Side-chain substitutions in a minibinder against a head decoration protein

Our target was a head decoration protein from Desulfovibrionaceae: MPLEHKIYDAPELLGELLLFEINPAYSRESVTLKTPATSLPMGTLIVENADGTFQAWTPTDTDVAGILLRDVPASPSNTDAPALRRGALVSTFMLKWPADTAEEKKKAALAALETIGIIAR

Our starting point was a minibinder of 64 residues: NPPPAAEFETPEEAFKYSLQEVLKIISEYGGEADKDLKIILKAFDRESKKDPALRKIFLKEINQ

Computed backbone of the complex, before any changes:
């Protein structure tokens, strides 16, 4: 099936998150997370800061810049991590949301993901 | 072990190759896959509007 392109070297949980990917070299980037205050699981949505670093999406954000592709521990230092930035389908069940995120905010975030070519199914 | 992912020397090459793959899939498999791929294609369009080099590539590939 040409719509399905799995990466054999991906962790087992990544293979459950990532349903289809055009090309990992295009769809993924290493991003710098700004001193993540909490541990962030794989599947966390992220936003880009003005200085080019990234942080976890919150329900007050109107944009989404991607999805984390690994767990990231909390750190007082900036932390590099692989992120999905474009051109993929992901499992809705594997996305991680802040506690008590309203359904309307989830829908808006998923719509924002579609504008960068990431579709949750 | 799976084969290695494709490597590109420039962002323009990555954009062009990936756009060509999406267009090829759309031309081969209409119907349900077409909806998701059209969303992805729209994202290529949006991305290309931010960079004149990518815009030239996008318009060339779309108009073939």
């Amino acid at each position: 099936m040409p719509l399905e392109h799995k990466i054999y070297d991906a962790p087992e949980l990544l293979g459950e998150l990532l349903l289809f990917e055009i090309n990992p070299a295009y769809s993924r980037e290493s991003v710098t997370l700004k001193t993540p205050a909490t541990s962030l699981p794989m599947g966390t949505l992220i936003v880009e800061n003005a200085d080019g670093t990234f942080q976890a999406w919150t329900p007050t954000d109107t944009d989404v810049a991607g999805i984390l592709l690994r767990d990231v521990p909390a750190s007082p230092s900036n932390t590099d991590a692989p992120a999905l930035r474009r051109g993929a389908l992901v499992s809705t069940f594997m996305l991680k949301w802040p506690a008590d995120t309203a359904e309307e905010k989830k829908k808006a975030a998923l719509a924002a993901l579609e504008t960068i070519g990431i579709i949750a199914r | 072990n799976p084969p290695p992912a494709a490597e590109f020397e420039t962002p323009e090459e990555a954009f062009k190759y990936s756009l060509q793959e999406v267009l090829k899939i759309i031309s081969e498999y209409g119907g349900e896959a077409d909806k998701d791929l059209k969303i992805i294609l729209k994202a290529f369009d949006r991305e290309s509007k931010k960079d004149p080099a990518l815009r030239k590539i996008f318009l060339k590939e779309i108009n073939q």

The site included the target's helical Y26, loop residues I22 and N23, and a stretch from E114 to R121. The binder's first helix lay against target I22 and Y26, while its second reached across to target I119 and R121. Every structure and binding outcome here was computed, with nothing measured experimentally. Each variant was built on the best design so far, and substitutions always refer to the binder.

We began with R46->K, which was predicted to bind about as avidly as the starting design. Arginine had rested against target T115, and lysine, also long and positive, hydrogen-bonded to it instead. That exchange brought no evident advantage, so arginine stayed.

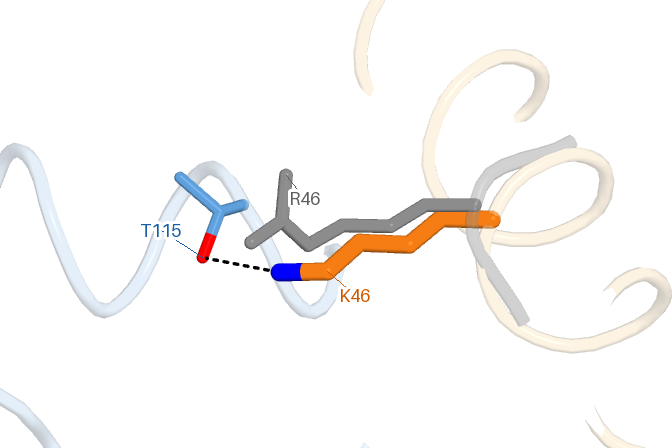
R46->K beside target T115, with the old side chain in gray, the new one in orange and the target's residues in blue. Only one of the repeated predictions is pictured each time, with dashes for its possible hydrogen bonds; some don't hold up in repeat predictions, and the text doesn't count them.

Per the model, D36->W probably impaired recognition severely. Aspartate had touched target L89 and I119 and formed a salt bridge with R121. With tryptophan, the binder could not be placed reliably. Losing the charge pair, adding a bulky ring, or both could explain that.

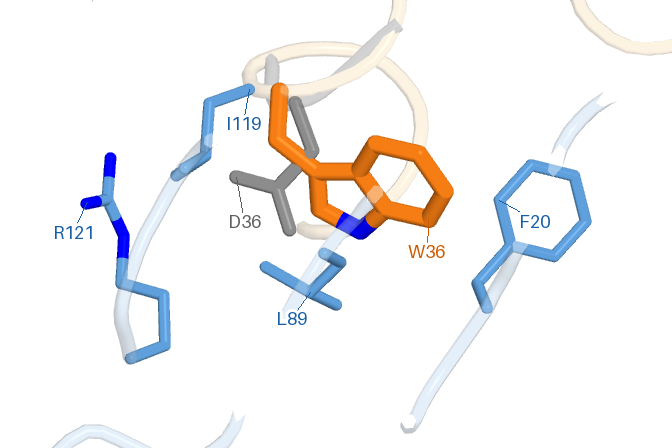
D36->W with target F20, L89, I119 and R121.

Variant I25->Q showed essentially no change in predicted affinity. The isoleucine, in the first helix, had no consistent partner, and glutamine only grazed target F20. The position seemed to contribute little at this stage, and isoleucine remained.

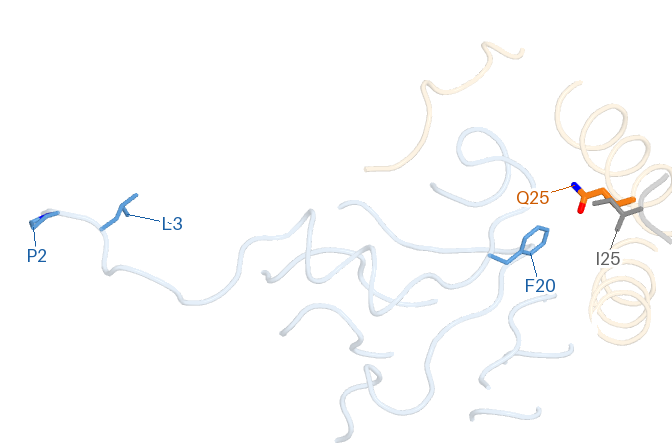
I25->Q with target P2, L3 and F20.

For P2->F + I39->H + F44->I, the prediction was a steep decline in affinity. Binder P2 had made no stable contact, but I39 had leaned on target E114 and I119, and F44 on target I22 and Y26. No dependable complex emerged. Disturbing two hydrophobic contact residues was a plausible cause, though the substitutions could not be judged separately.

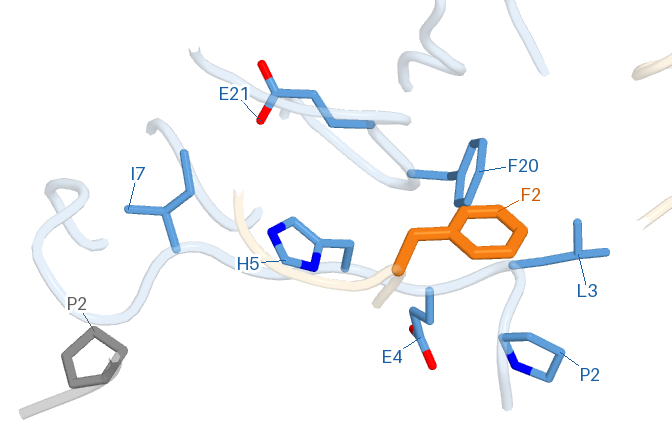
Binder P2->F, overlaid on the earlier design's pose, with target P2, L3, E4, H5, I7, F20 and E21.

In silico, the affinity of F15->M + Y17->N + D36->Y fell sharply. Binder F15 had lain against target Y26, Y17 had brushed target N23, and D36 had paired with target R121. The variant's placement was uncertain. An aromatic ring had again displaced the aspartate, although the other two substitutions may have contributed.

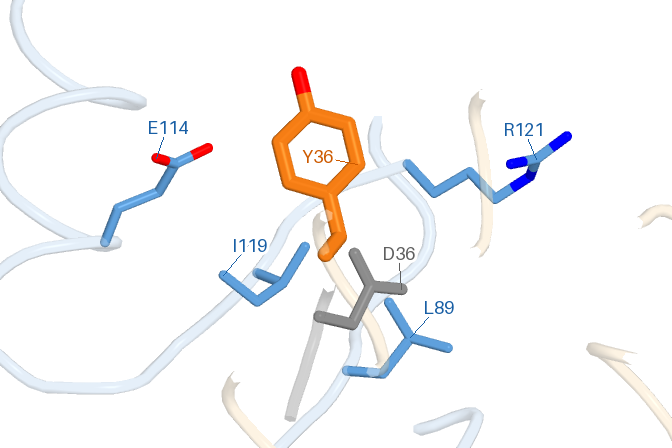
D36->Y with target L89, E114, I119 and R121.

The binder with R46->Q was expected to bind about as tightly as the best design so far. Glutamine gave up both the positive charge and the contact with target T115, suggesting that neither mattered much. It was not carried forward.

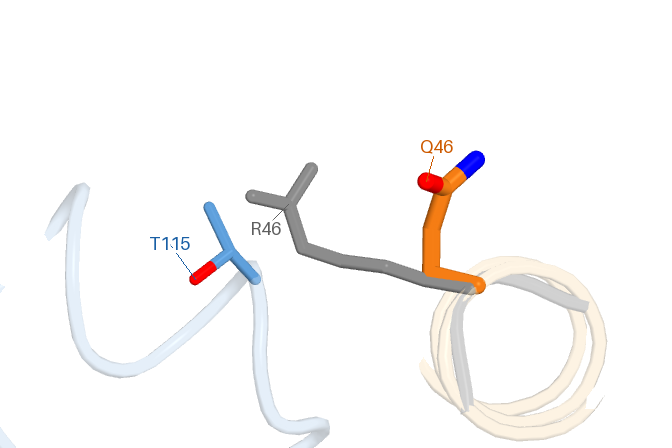
R46->Q beside target T115.

According to the model, A33->V + A43->E + F44->I probably weakened recognition greatly. Binder A33 had no regular partner, A43 had nestled against target I116, and F44 had met target I22 and Y26. The variant found no convincing arrangement. A larger, charged glutamate may have fitted poorly beside target I116, but this was also another large loss involving isoleucine at 44.

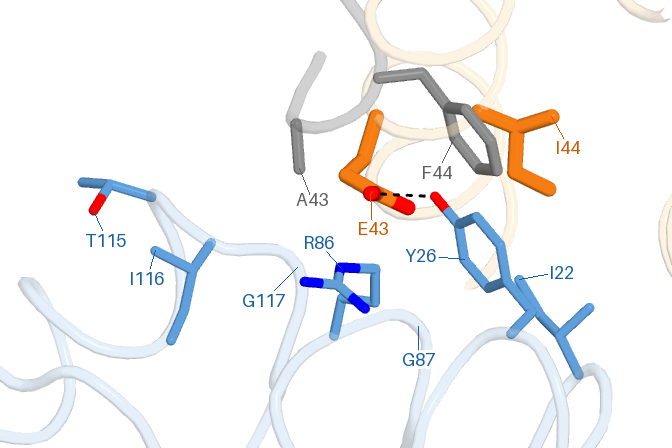
A43->E + F44->I with target I22, Y26, R86, G87, T115, I116 and G117.

Variant Y29->M gave a gain in predicted affinity and became the best design so far. This loop tyrosine had only skimmed target P2, and methionine made no lasting contact. Elsewhere, binder D36 lost its contact with target L89. These contacts did not explain the gain.

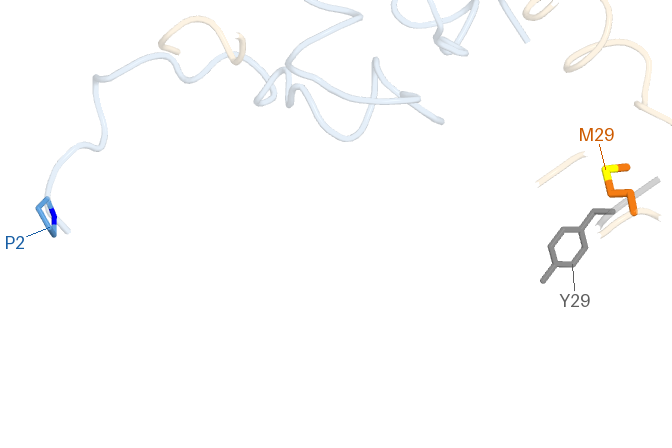
Y29->M near target P2.

For D36->L, computed affinity dropped far below the best design so far. Aspartate had still touched target I119 and paired with R121, whereas leucine left the binder without a reliable position. Since leucine is much closer to aspartate in size than tryptophan is, this pointed toward the missing carboxylate more than toward bulk.

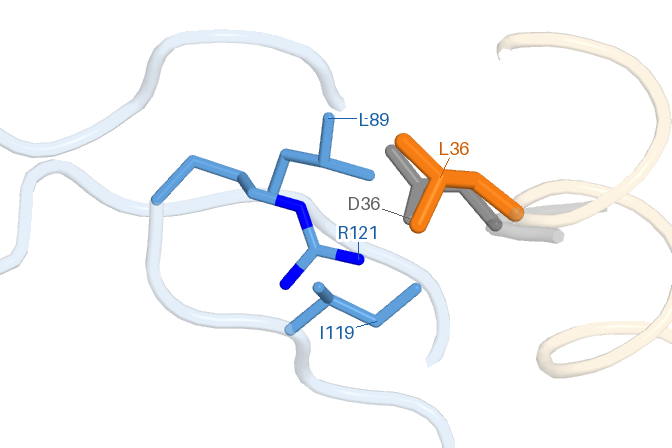
D36->L, overlaid on the earlier design's pose, with target L89, I119 and R121.

In silico, the F8->G variant's affinity declined steeply. Phenylalanine had reached from the binder's opening loop to target N23 and A25, and with glycine no trustworthy complex was found. Removing the ring probably cost an anchor, and glycine may also have loosened the loop.

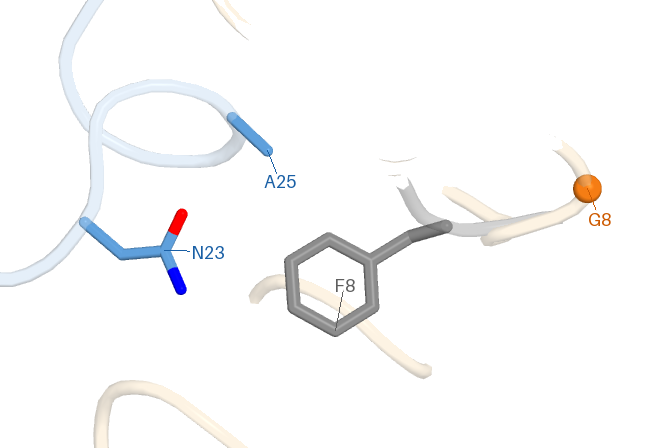
F8->G, overlaid on the earlier design's pose, with target N23 and A25.

The binder with E9->W was predicted to bind far more avidly, and the substitution was kept alongside M29. Glutamate had made no consistent contact. Tryptophan settled on target N23 and A25, while binder F8 let go of both. One aromatic residue thus took over from its neighbor, perhaps because the broader ring covered this patch better.

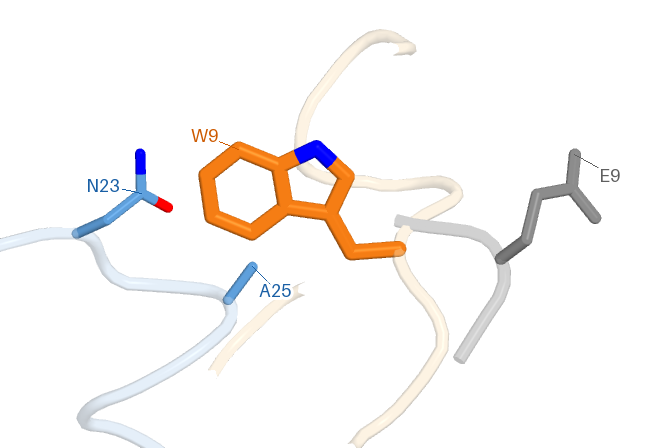
E9->W with target N23 and A25.

Per the model, A14->L + I39->M + F44->D probably damaged recognition badly. Position 14 lost target Y26, and position 39 kept target I119 but lost E114. Aspartate at 44 retained phenylalanine's partners, target I22 and Y26, and added hydrogen bonds to Y26 and the backbone of G87. However, the binder shifted. Although its D36 and I40 gained contacts, W9 left target N23 and A25, and F15 left target Y26. The new hydrogen bonds apparently could not repay the lost packing or the likely cost of burying a charge.

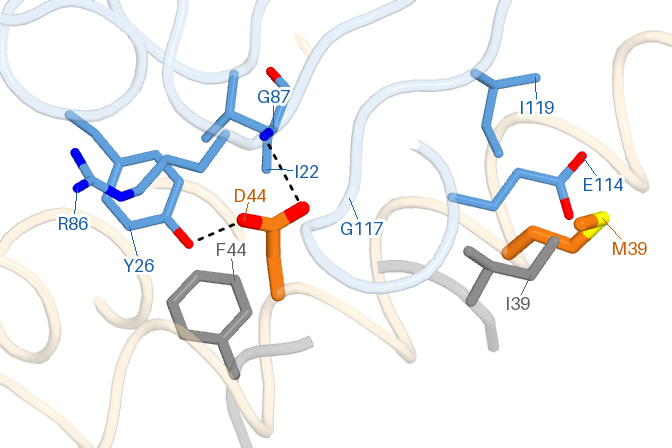
F44->D + I39->M with target I22, Y26, R86, G87, E114, G117 and I119.

Variant A6->Y + A43->S + F44->M brought no real change in predicted affinity and was set aside. Where A6 had grazed target N23 and A25, tyrosine lay against both and P24. Serine preserved the contact with target I116, and methionine kept target Y26 but lost I22. Target A25 traded binder W9 for A14, and binder I40 gained target I22 and G87. Gains and losses may have cancelled.

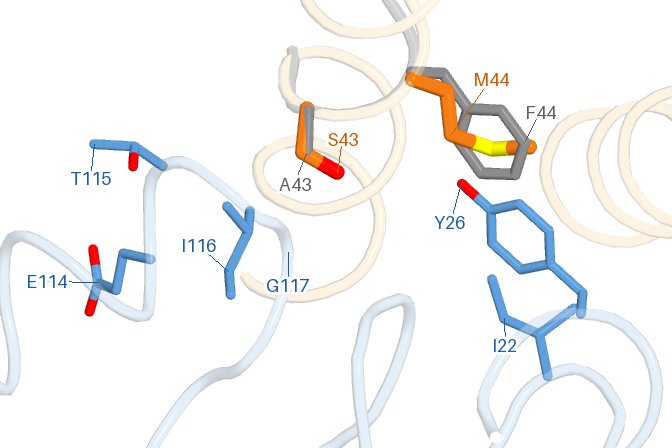
A43->S + F44->M with target I22, Y26, E114, T115, I116 and G117.

For M29->V + D34->R + F44->M, the prediction was improved affinity, and all three were carried forward. Positions 29 and 34 had no stable partners before or after, and methionine at 44 again kept target Y26 while releasing I22. Elsewhere, binder I25 and L37 gained target F20, binder I40 gained target G87, and binder K35 no longer sat near the like charge of target R121. Broader packing and less repulsion could explain the gain, but no single substitution could take the credit.

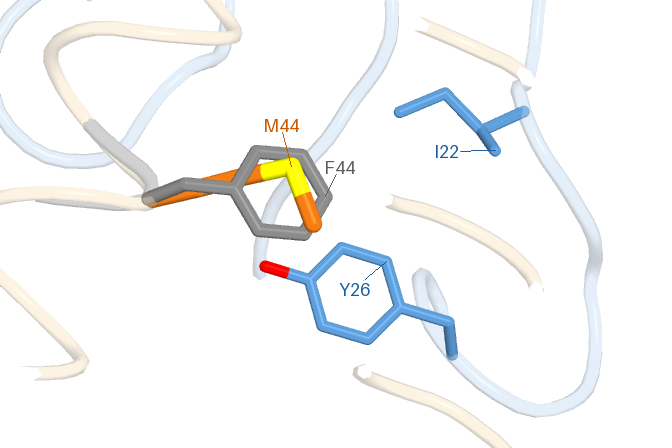
F44->M with target I22 and Y26.

In silico, S18->R lowered affinity drastically. The small serine in the first helix had sat against target Y26, and with arginine the binder had no well-defined placement. There was probably too little room for a long, charged side chain beside that ring.

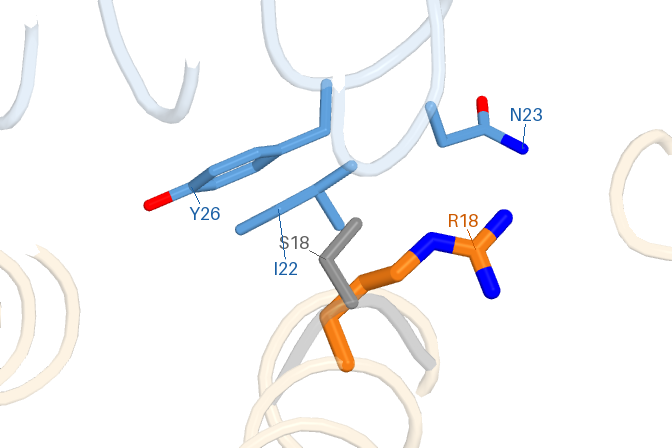
S18->R with target I22, N23 and Y26.

The binder with D36->S + I39->K + A43->G was expected to bind much less avidly. Serine kept target L89, lost I119 and replaced the salt bridge to R121 with a hydrogen bond. Lysine retained target E114 and I119 and added a salt bridge to E114. Glycine lost target I116, merely brushing T115 and G117. Binder I40 exchanged target I119 for F20, I22 and A88. The new charge pair apparently could not offset the losses, and glycine may also have destabilized the helix.

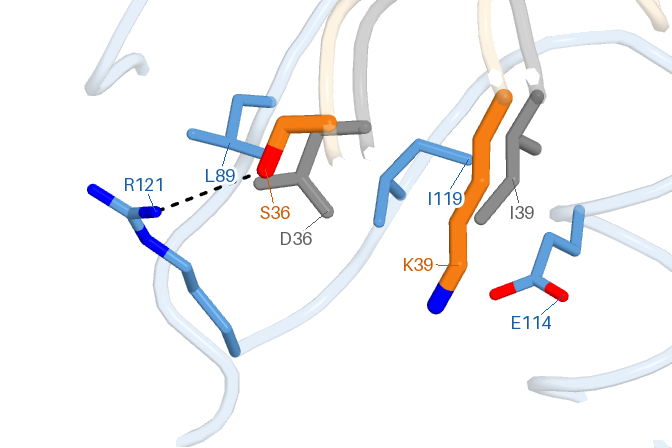
D36->S + I39->K with target L89, E114, I119 and R121.

Per the model, I25->L probably left recognition intact. Both side chains rested on target F20, and binder I40 picked up target I22. The two hydrophobic isomers seemed interchangeable here, so isoleucine stayed.

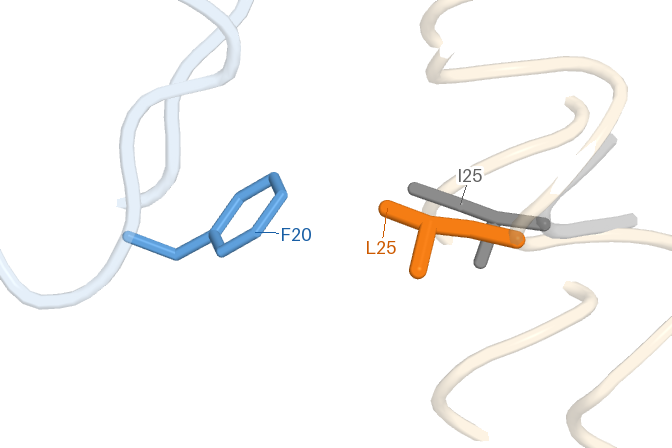
I25->L beside target F20.

The best design overall carried E9->W + Y29->V + D34->R + F44->M relative to the start. It had a confidently modelled interface and a far better predicted affinity.

This was its sequence: NPPPAAEFWTPEEAFKYSLQEVLKIISEVGGEARKDLKIILKAMDRESKKDPALRKIFLKEINQ

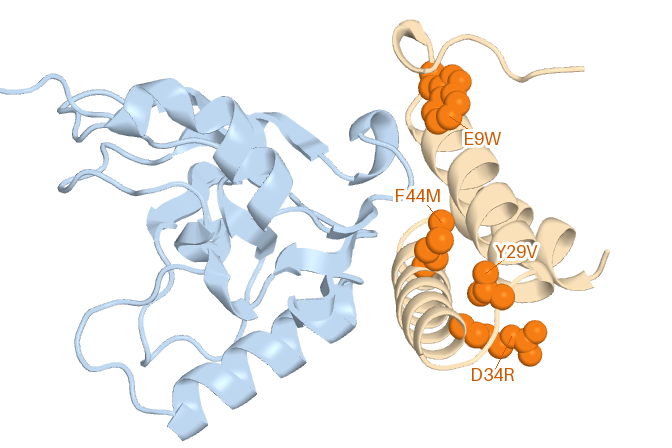
The whole final complex, with the target in pale blue, the binder in pale orange and the side chains that differ from the start as orange spheres.

So what did this target want? The predictions favored aspartate at binder position 36, opposite target R121, and an aromatic ring in the opening loop against target N23 and A25, best supplied by tryptophan at 9. Around target Y26, the preferred design had small residues at 14 and 18, hydrophobic F15 and M44, and a hydrogen bond from E47, which also paired with target R86.

The remaining favored packing came largely from nonpolar side chains: binder V22 on target I22, binder I25 and L37 on target F20, binder I39 and I40 on target I119, and the small binder A43 on target I116. Position 46 tolerated both lysine and glutamine.

The predictions argued against replacing binder D36, putting arginine at 18, or stripping the loop of its contacting ring. They also disfavored variants with isoleucine or aspartate at 44, glutamate or glycine at 43, or replacements for I39, though these were seen only in combinations. Added hydrogen bonds or salt bridges did not rescue predicted affinity when established contacts were lost along the way.